Biochemist: The target is a cyclic nucleotide-binding domain-containing protein from Chloroflexota, and the site mixes arginines and glutamates with a methionine and a tryptophan. How does a minibinder satisfy both kinds of charge while covering the nonpolar groups?

The target sequence: MDEKKLQEYINILRRTDVFYDLSQAQLQMVASICSEVEYKMGEIIFEENSAGDELYVIARGEVEILVDPSLVQTTPQPGASGPVTIATLRTGQTFGEVALVDRGLRTASARCASRRARLLVIPRERLITLCDSYPELGYRIMRNVAADLAFKIRGTDLLIREQLLWRPRPMGEPGVR

The starting binder: MSEKSKAIVQLFREKAAAAQNLDEFKAAKVEVYAIADASGVDDPEAVQDEIVAIFEVREPELKILEAARRFLSYLQ

The two are predicted to dock like this:
């Protein structure tokens, strides 16, 4: 990776929800393990229940996150056939970060929702190795991941309250904004 | 942006304002991207950035409206 590309990745990462508040040296270490991929509208980045070992950062564009209610093997509900968009993520946001804390299968599908989506791709194993080798960096990254997950949980709080009020049926999409 | 690109972004603004629900809004986004590609705009990334910004503003509003309508449909 040439120096211009490395600096471009550092600038992208610095503005993200997972890699903020890192030193220049720490950002350079993360940038050095990144690669880049581009998707066209409608292309699937990964599928729900697939094996996955990569974290993605949206450098430009939109990505929608989808779940298929039928894959959780519950009683079918009216209007719930097929995949449902639960979030739309944009430049500076990350997805697939669950792979850092959970070795399980992908919990949702990801699909390009803009004309093009330009993504940085970070292999889980390389990032974990980096975090293990540099514990201060690892702590900061994991603290940022925890804060992001906490924010996303609070964003769905209104929908959870609506479900409790209606008991038999979920209301609306998660409160991601 | 070129005049063609500005017209395409303006078309999306109009469709965004007219959209009654999230499905219509998403369909309008797909349609406008297809028009931009067919028209051969010189600056497709700039057009995309504008469409993303419009979608980001309007999407939460339509989510709220859709939730309200689902509530009312349960009363029928």
């Amino acid at each position: 990776m040439d120096e211009k590309k490395l600096q471009e990745y550092i600038n992208i990462l610095r503005r993200t929800d997972v890699f903020y508040d890192l030193s220049q040296a720490q950002l350079q270490m993360v940038a050095s393990i990144c690669s880049e991929v581009e998707y066209k509208m409608g292309e699937i980045i990964f599928e729900e229940n697939s094996a996955g070992d990569e974290l993605y950062v949206i450098a430009r564009g939109e990505v929608e996150i989808l779940v298929d209610p039928s894959l959780v093997q519950t009683t079918p509900q009216p209007g719930a056939s097929g995949p449902v968009t639960i979030a739309t993520l944009r430049t500076g946001q990350t997805f697939g970060e669950v792979a850092l804390v959970d070795r399980g299968l992908r919990t949702a599908s990801a699909r390009c929702a803009s004309r093009r989506a330009r993504l940085l791709v970070i292999p889980r194993e390389r990032l974990i190795t980096l975090c293990d080798s540099y514990p201060e960096l690892g702590y900061r990254i994991m603290r940022n991941v925890a804060a992001d997950l906490a924010f996303k949980i609070r964003g769905t709080d209104l929908l959870i309250r609506e479900q409790l009020l209606w008991r038999p049926r979920p209301m609306g999409e998660p409160g991601v904004r | 942006m070129s005049e063609k690109s500005k017209a395409i972004v303006q078309l999306f603004r109009e469709k965004a304002a007219a959209a009654q629900n999230l499905d219509e809004f998403k369909a309008a986004k797909v349609e406008v991207y297809a028009i931009a590609d067919a028209s051969g705009v010189d600056d497709p990334e700039a057009v995309q950035d504008e469409i993303v910004a419009i979608f980001e503003v309007r999407e939460p509003e339509l989510k709220i409206l859709e939730a309200a309508r689902r509530f009312l449909s349960y009363l029928q």

Structural biologist: It starts with two helices at the site. Helix 2 offers lysines to the target's E62 and E64 and covers M41, while helix 3 offers carboxylates to R60 and R90 and aromatic rings to W166. The structures and every effect on binding are computed from a model's assessment of the interface, not measured. Each variant is compared with the reference, the best design up to that point.

Biochemist: What does Y74->R do, near the end of helix 3?

Structural biologist: It gives a predicted gain and becomes the reference. The tyrosine lies against the target's W166, and so does the arginine. A guanidinium group can interact favorably with an indole ring, which may be the advantage here.

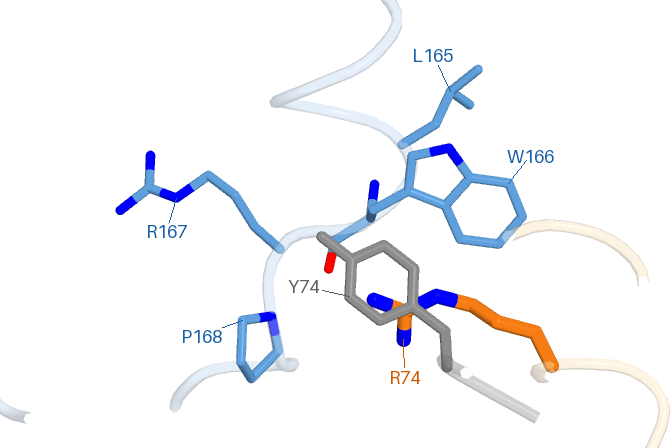
Y74->R near target residues L165, W166, R167 and P168, with the old binder laid onto the new pose, the old side chain gray, the new one orange and the target's residues blue. Only one of the repeated predictions is pictured each time, with dashes for its possible hydrogen bonds; some don't hold up in repeat predictions, and the text doesn't count them.

Biochemist: And L72->E, on the same helix?

Structural biologist: The modelled interaction gets stronger, so this edit is carried forward too. Neither leucine nor glutamate keeps a lasting contact with the target. Elsewhere, the binder's F55 comes to rest against the target's E62, which suggests an indirect effect, but the contacts don't show how it arises.

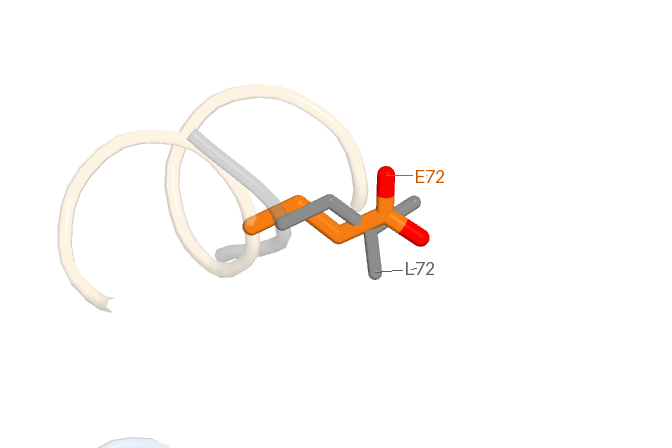
L72->E, with the old binder laid onto the new pose and no target residue close enough to draw.

Biochemist: What about its neighbour, with F71->Y?

Structural biologist: Predicted binding is essentially unchanged, and the reference keeps F71. Phenylalanine sits against the target's W166, whereas tyrosine only grazes it. The added hydroxyl brings no evident benefit, and the looser contact no evident cost.

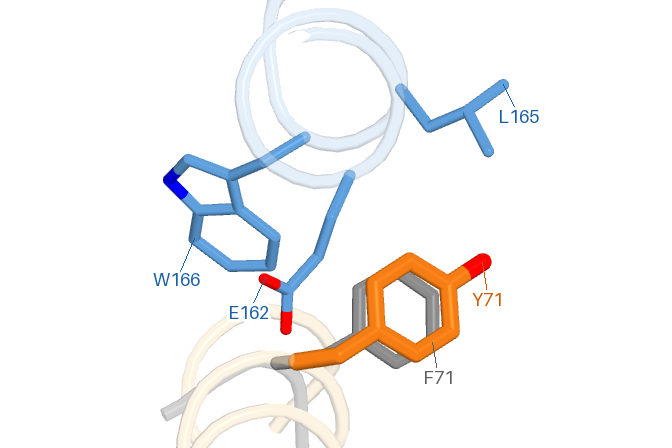
F71->Y beside target residues E162, L165 and W166.

Biochemist: How does E56->L fare, midway along helix 3?

Structural biologist: It is a predicted loss, so E56 stays. Both side chains lean on the target's R90, but leucine has no charge. Even without a salt bridge, the glutamate probably helps by placing negative charge near that arginine.

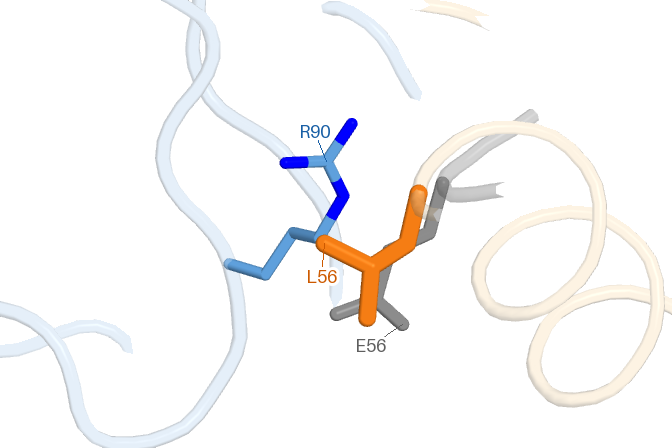
E56->L beside the target's R90.

Biochemist: And P44->I, where that helix begins?

Structural biologist: The prediction is about level, and the edit is not kept. Isoleucine touches the target's R115 just as proline does, although the binder's F55 loses its contact with the target's E62. Either nonpolar side chain seems adequate beside this arginine.

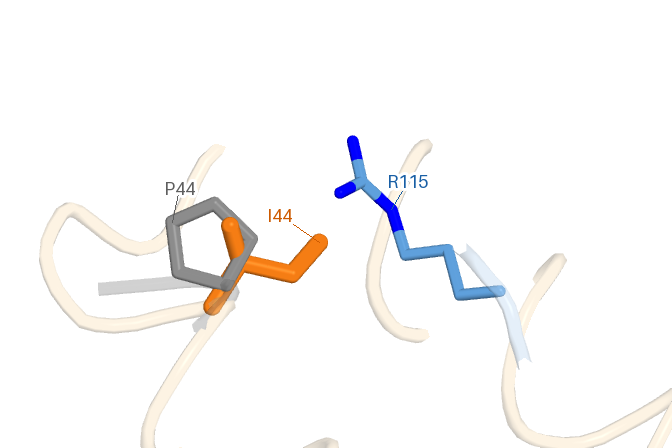
P44->I beside the target's R115.

Biochemist: What happens with R74->Y, which puts the tyrosine back?

Structural biologist: A predicted gain follows, and this variant is the new reference. In the design carrying E72, R74 no longer has a steady partner, while the restored tyrosine reaches the target's P168. Since arginine comes out ahead when position 72 is leucine, the preference at 74 appears to depend on the surrounding sequence. Only L72->E now separates the reference from the start.

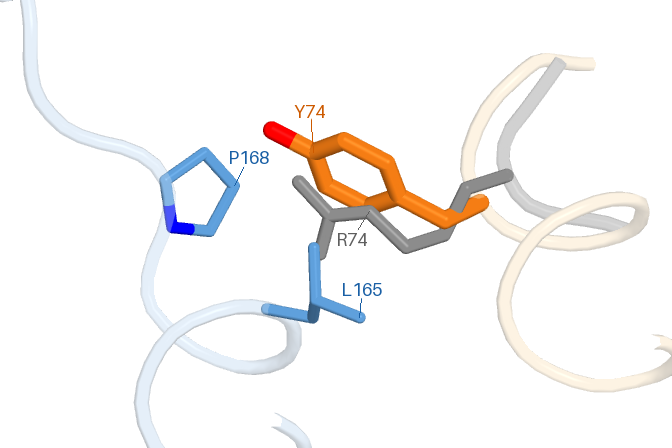
R74->Y near target residues L165 and P168, with the old binder laid onto the new pose.

Biochemist: Over on helix 2, what does Y33->S do?

Structural biologist: The modelled interaction gets much weaker, and Y33 is retained. The tyrosine spans the target's M41, S114 and R115; with serine, the binder cannot be placed reliably. I infer that the broad ring supplies packing across this patch that such a short side chain cannot replace.

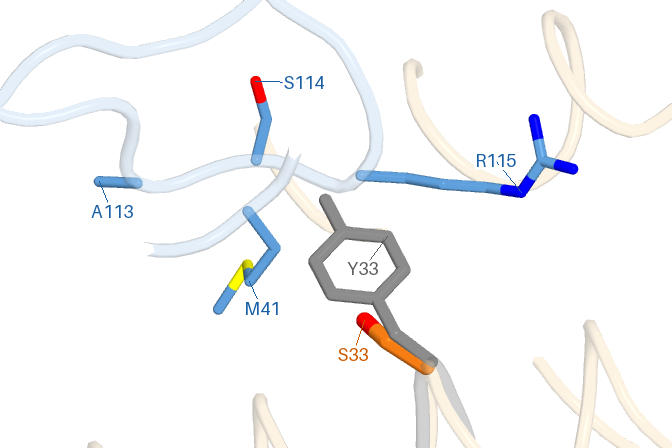
Y33->S near target residues M41, A113, S114 and R115, with the variant laid onto the earlier design's pose.

Biochemist: And E45->N, early in helix 3?

Structural biologist: That brings a predicted loss, leaving the reference as it is. The glutamate both lies along the target's R60 and forms a salt bridge with it. Asparagine, shorter and neutral, still touches R60 but cannot pair with it as an ion, which is the likely cost.

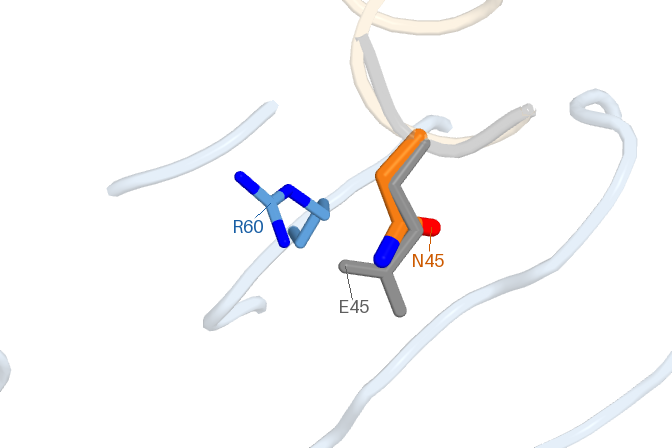
E45->N beside the target's R60.

Biochemist: Two turns along, how does V52->Y compare?

Structural biologist: It causes a large predicted loss and is set aside. Valine nestles against the target's E62 and R90, whereas the tyrosine variant has no dependable bound arrangement. There is probably too little room for a ring where the helix meets these strands.

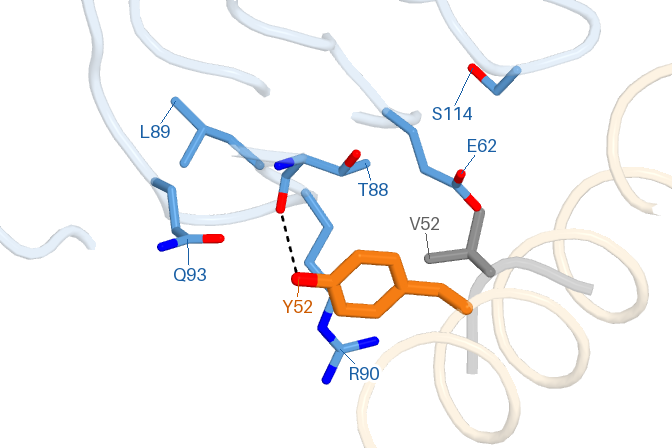
V52->Y among target residues including E62, T88, R90 and S114.

Biochemist: What about K26->N on helix 2?

Structural biologist: Predicted binding falls sharply, so K26 remains. The lysine makes a salt bridge with the target's E64 and a hydrogen bond to T85, while asparagine holds on to nothing on the target. Both the reach and the positive charge plausibly matter, though this edit cannot separate them.

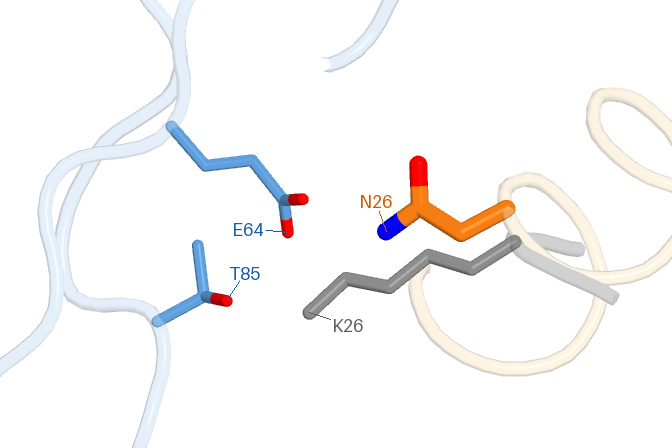
K26->N beside target residues E64 and T85.

Biochemist: Back on helix 3, what comes of F55->I?

Structural biologist: The modelled interaction becomes far weaker, and the edit is dropped. In the reference, the ring rests on the target's E62 and T88; with isoleucine, the binder's placement is uncertain. Hydrophobicity alone is evidently not enough. Branching close to the backbone may fit poorly, but there are no reliable new contacts to confirm that.

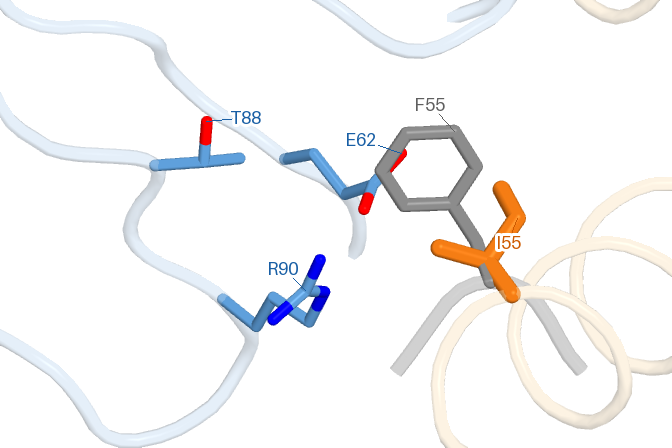
F55->I near target residues E62, T88 and R90.

Biochemist: And F55->S at the same position?

Structural biologist: This is a predicted gain, and the variant becomes the reference. The ring's contacts with the target's E62 and T88 give way to a hydrogen bond from the serine's backbone to the target's R90. A small side chain may let the helix settle where that bond can form. The binder's E59 also ends up near the target's E62, a meeting of like charges that is apparently tolerated.

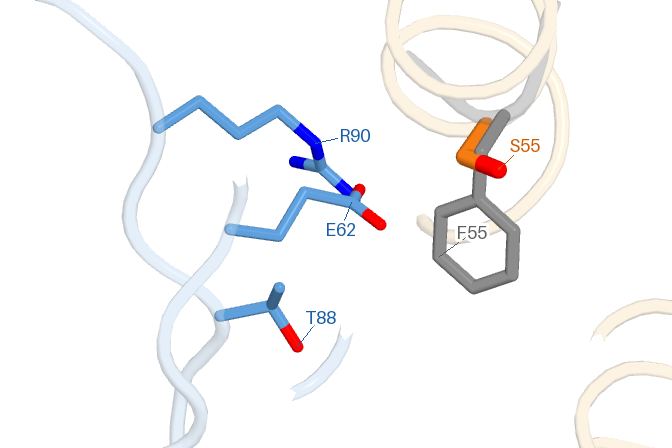
F55->S near target residues E62, T88 and R90.

Biochemist: With S55 in place, what does Y74->Q do?

Structural biologist: It makes no appreciable difference to the prediction, and Y74 stays. In this reference the tyrosine lies against the target's W166, while glutamine finds no consistent partner. That contact therefore seems dispensable here, which fits a position whose preference shifts with its context.

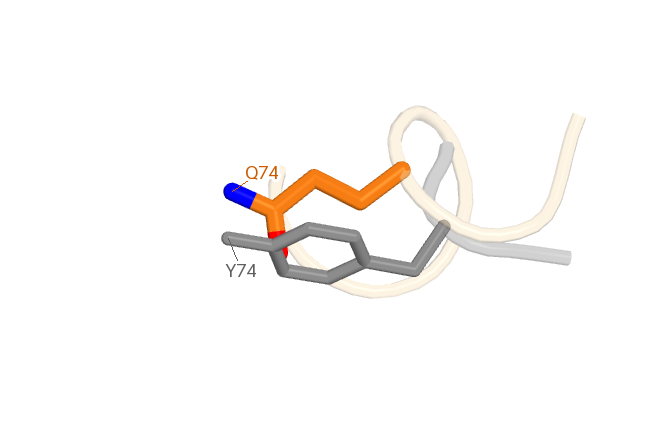
Y74->Q, with the old binder laid onto the new pose and no target residue close enough to draw.

Biochemist: How about V30->W on helix 2?

Structural biologist: The modelled interaction gets weaker, so the valine is kept. It touches the target's M41, and tryptophan extends that contact to G42. However, the salt bridge between the binder's K26 and the target's E64 disappears. The bulky indole may shift the helix enough to cost more than its extra packing provides.

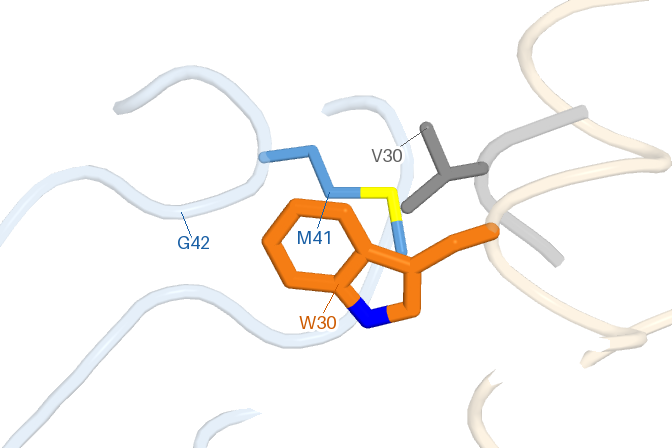
V30->W beside target residues M41 and G42.

Biochemist: What is the result of S55->K?

Structural biologist: A large predicted loss, and the reference holds on to S55. Serine has its backbone hydrogen bond to the target's R90, but the lysine variant yields no trustworthy pose. Although lysine could in principle pair with the target's E62, it may instead crowd the site and put positive charge too near R90.

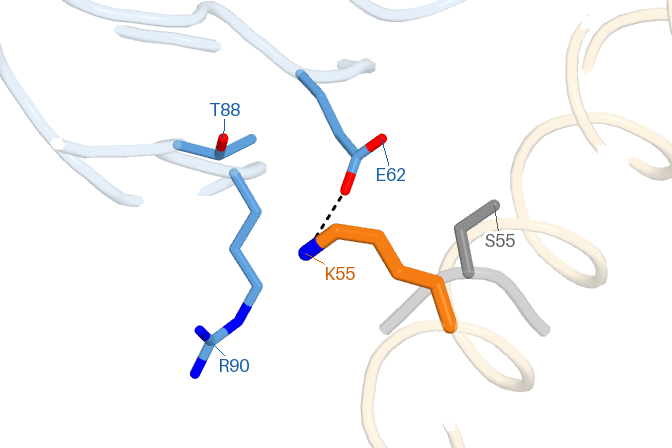
S55->K near target residues E62, T88 and R90.

Biochemist: And V52->H, a turn earlier?

Structural biologist: Here too the modelled interaction is much weaker, and V52 stays. The valine now fits against the target's G61, E62 and R90, while histidine leaves the binding arrangement unresolved. Histidine and tyrosine are both larger and more polar than valine, so together they suggest a tight space suited to a compact nonpolar group.

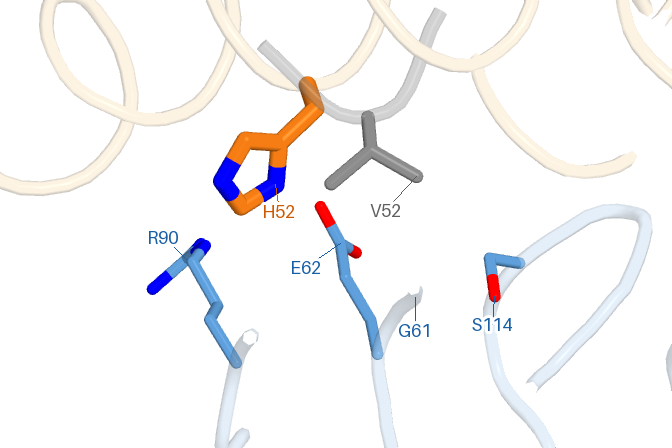
V52->H among target residues G61, E62, R90 and S114.

Biochemist: What does E59->L do, further along helix 3?

Structural biologist: The predicted loss is large, and the edit is not carried forward. The glutamate forms a hydrogen bond with the target's T88 and a salt bridge with R90, despite lying near E62. Leucine removes the like-charge pairing but merely touches T88, and the binder's L22 picks up a contact with the target's T85. Those changes apparently fall well short of replacing the polar bonds.

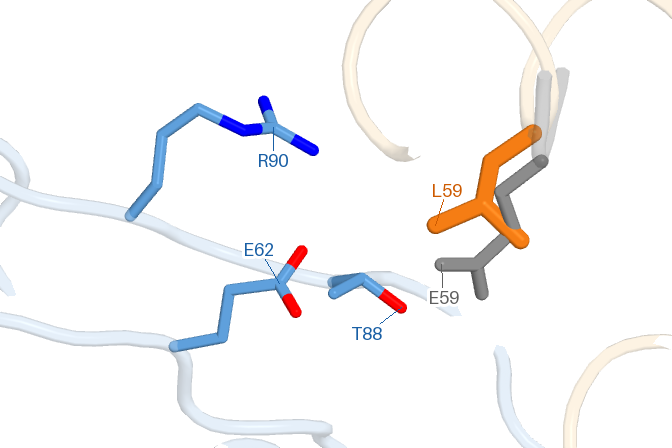
E59->L near target residues E62, T88 and R90.

Biochemist: Which design comes out best overall?

Structural biologist: The one carrying L72->E and F55->S, with tyrosine at 74 as in the start. It shows a large predicted gain over the starting binder, and its interface is modelled with confidence.

Its sequence: MSEKSKAIVQLFREKAAAAQNLDEFKAAKVEVYAIADASGVDDPEAVQDEIVAISEVREPELKILEAARRFESYLQ

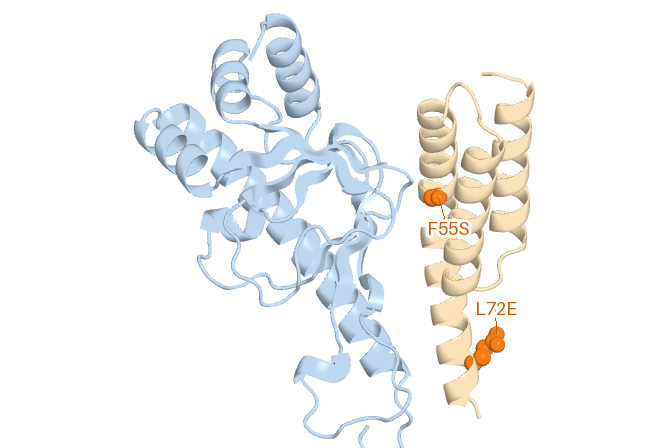
The whole final complex, with the target pale blue, the binder pale orange and the side chains changed by L72->E and F55->S as orange spheres.

Biochemist: So what does this target want from a binder?

Structural biologist: The predictions favor matched charges around closely fitted packing. On helix 2, that means a long, positive side chain at 26 for the target's E64 and T85, a modest nonpolar one at 30 for M41, and a broad ring at 33 across M41, S114 and R115. On helix 3, they favor a carboxylate at 45 for the target's R60, carboxylates at 56 and 59 around R90, compact valine at 52 and serine at 55.

The binder's K29, D37 and D49 also pair with the target's E62, R115 and R60, respectively, and its Q48 bonds to the target's backbone at R115 and R116, though no variant tests these. Glutamate is favored over leucine at binder position 72 without a direct contact. Positions 44 and 71 tolerate the replacements tried, and the preference at 74 depends on context.

For predicted binding, the things to avoid are neutral replacements at 26, 45, 56 or 59, bulky rings at 30 or 52, loss of the ring at 33, and isoleucine or lysine at 55.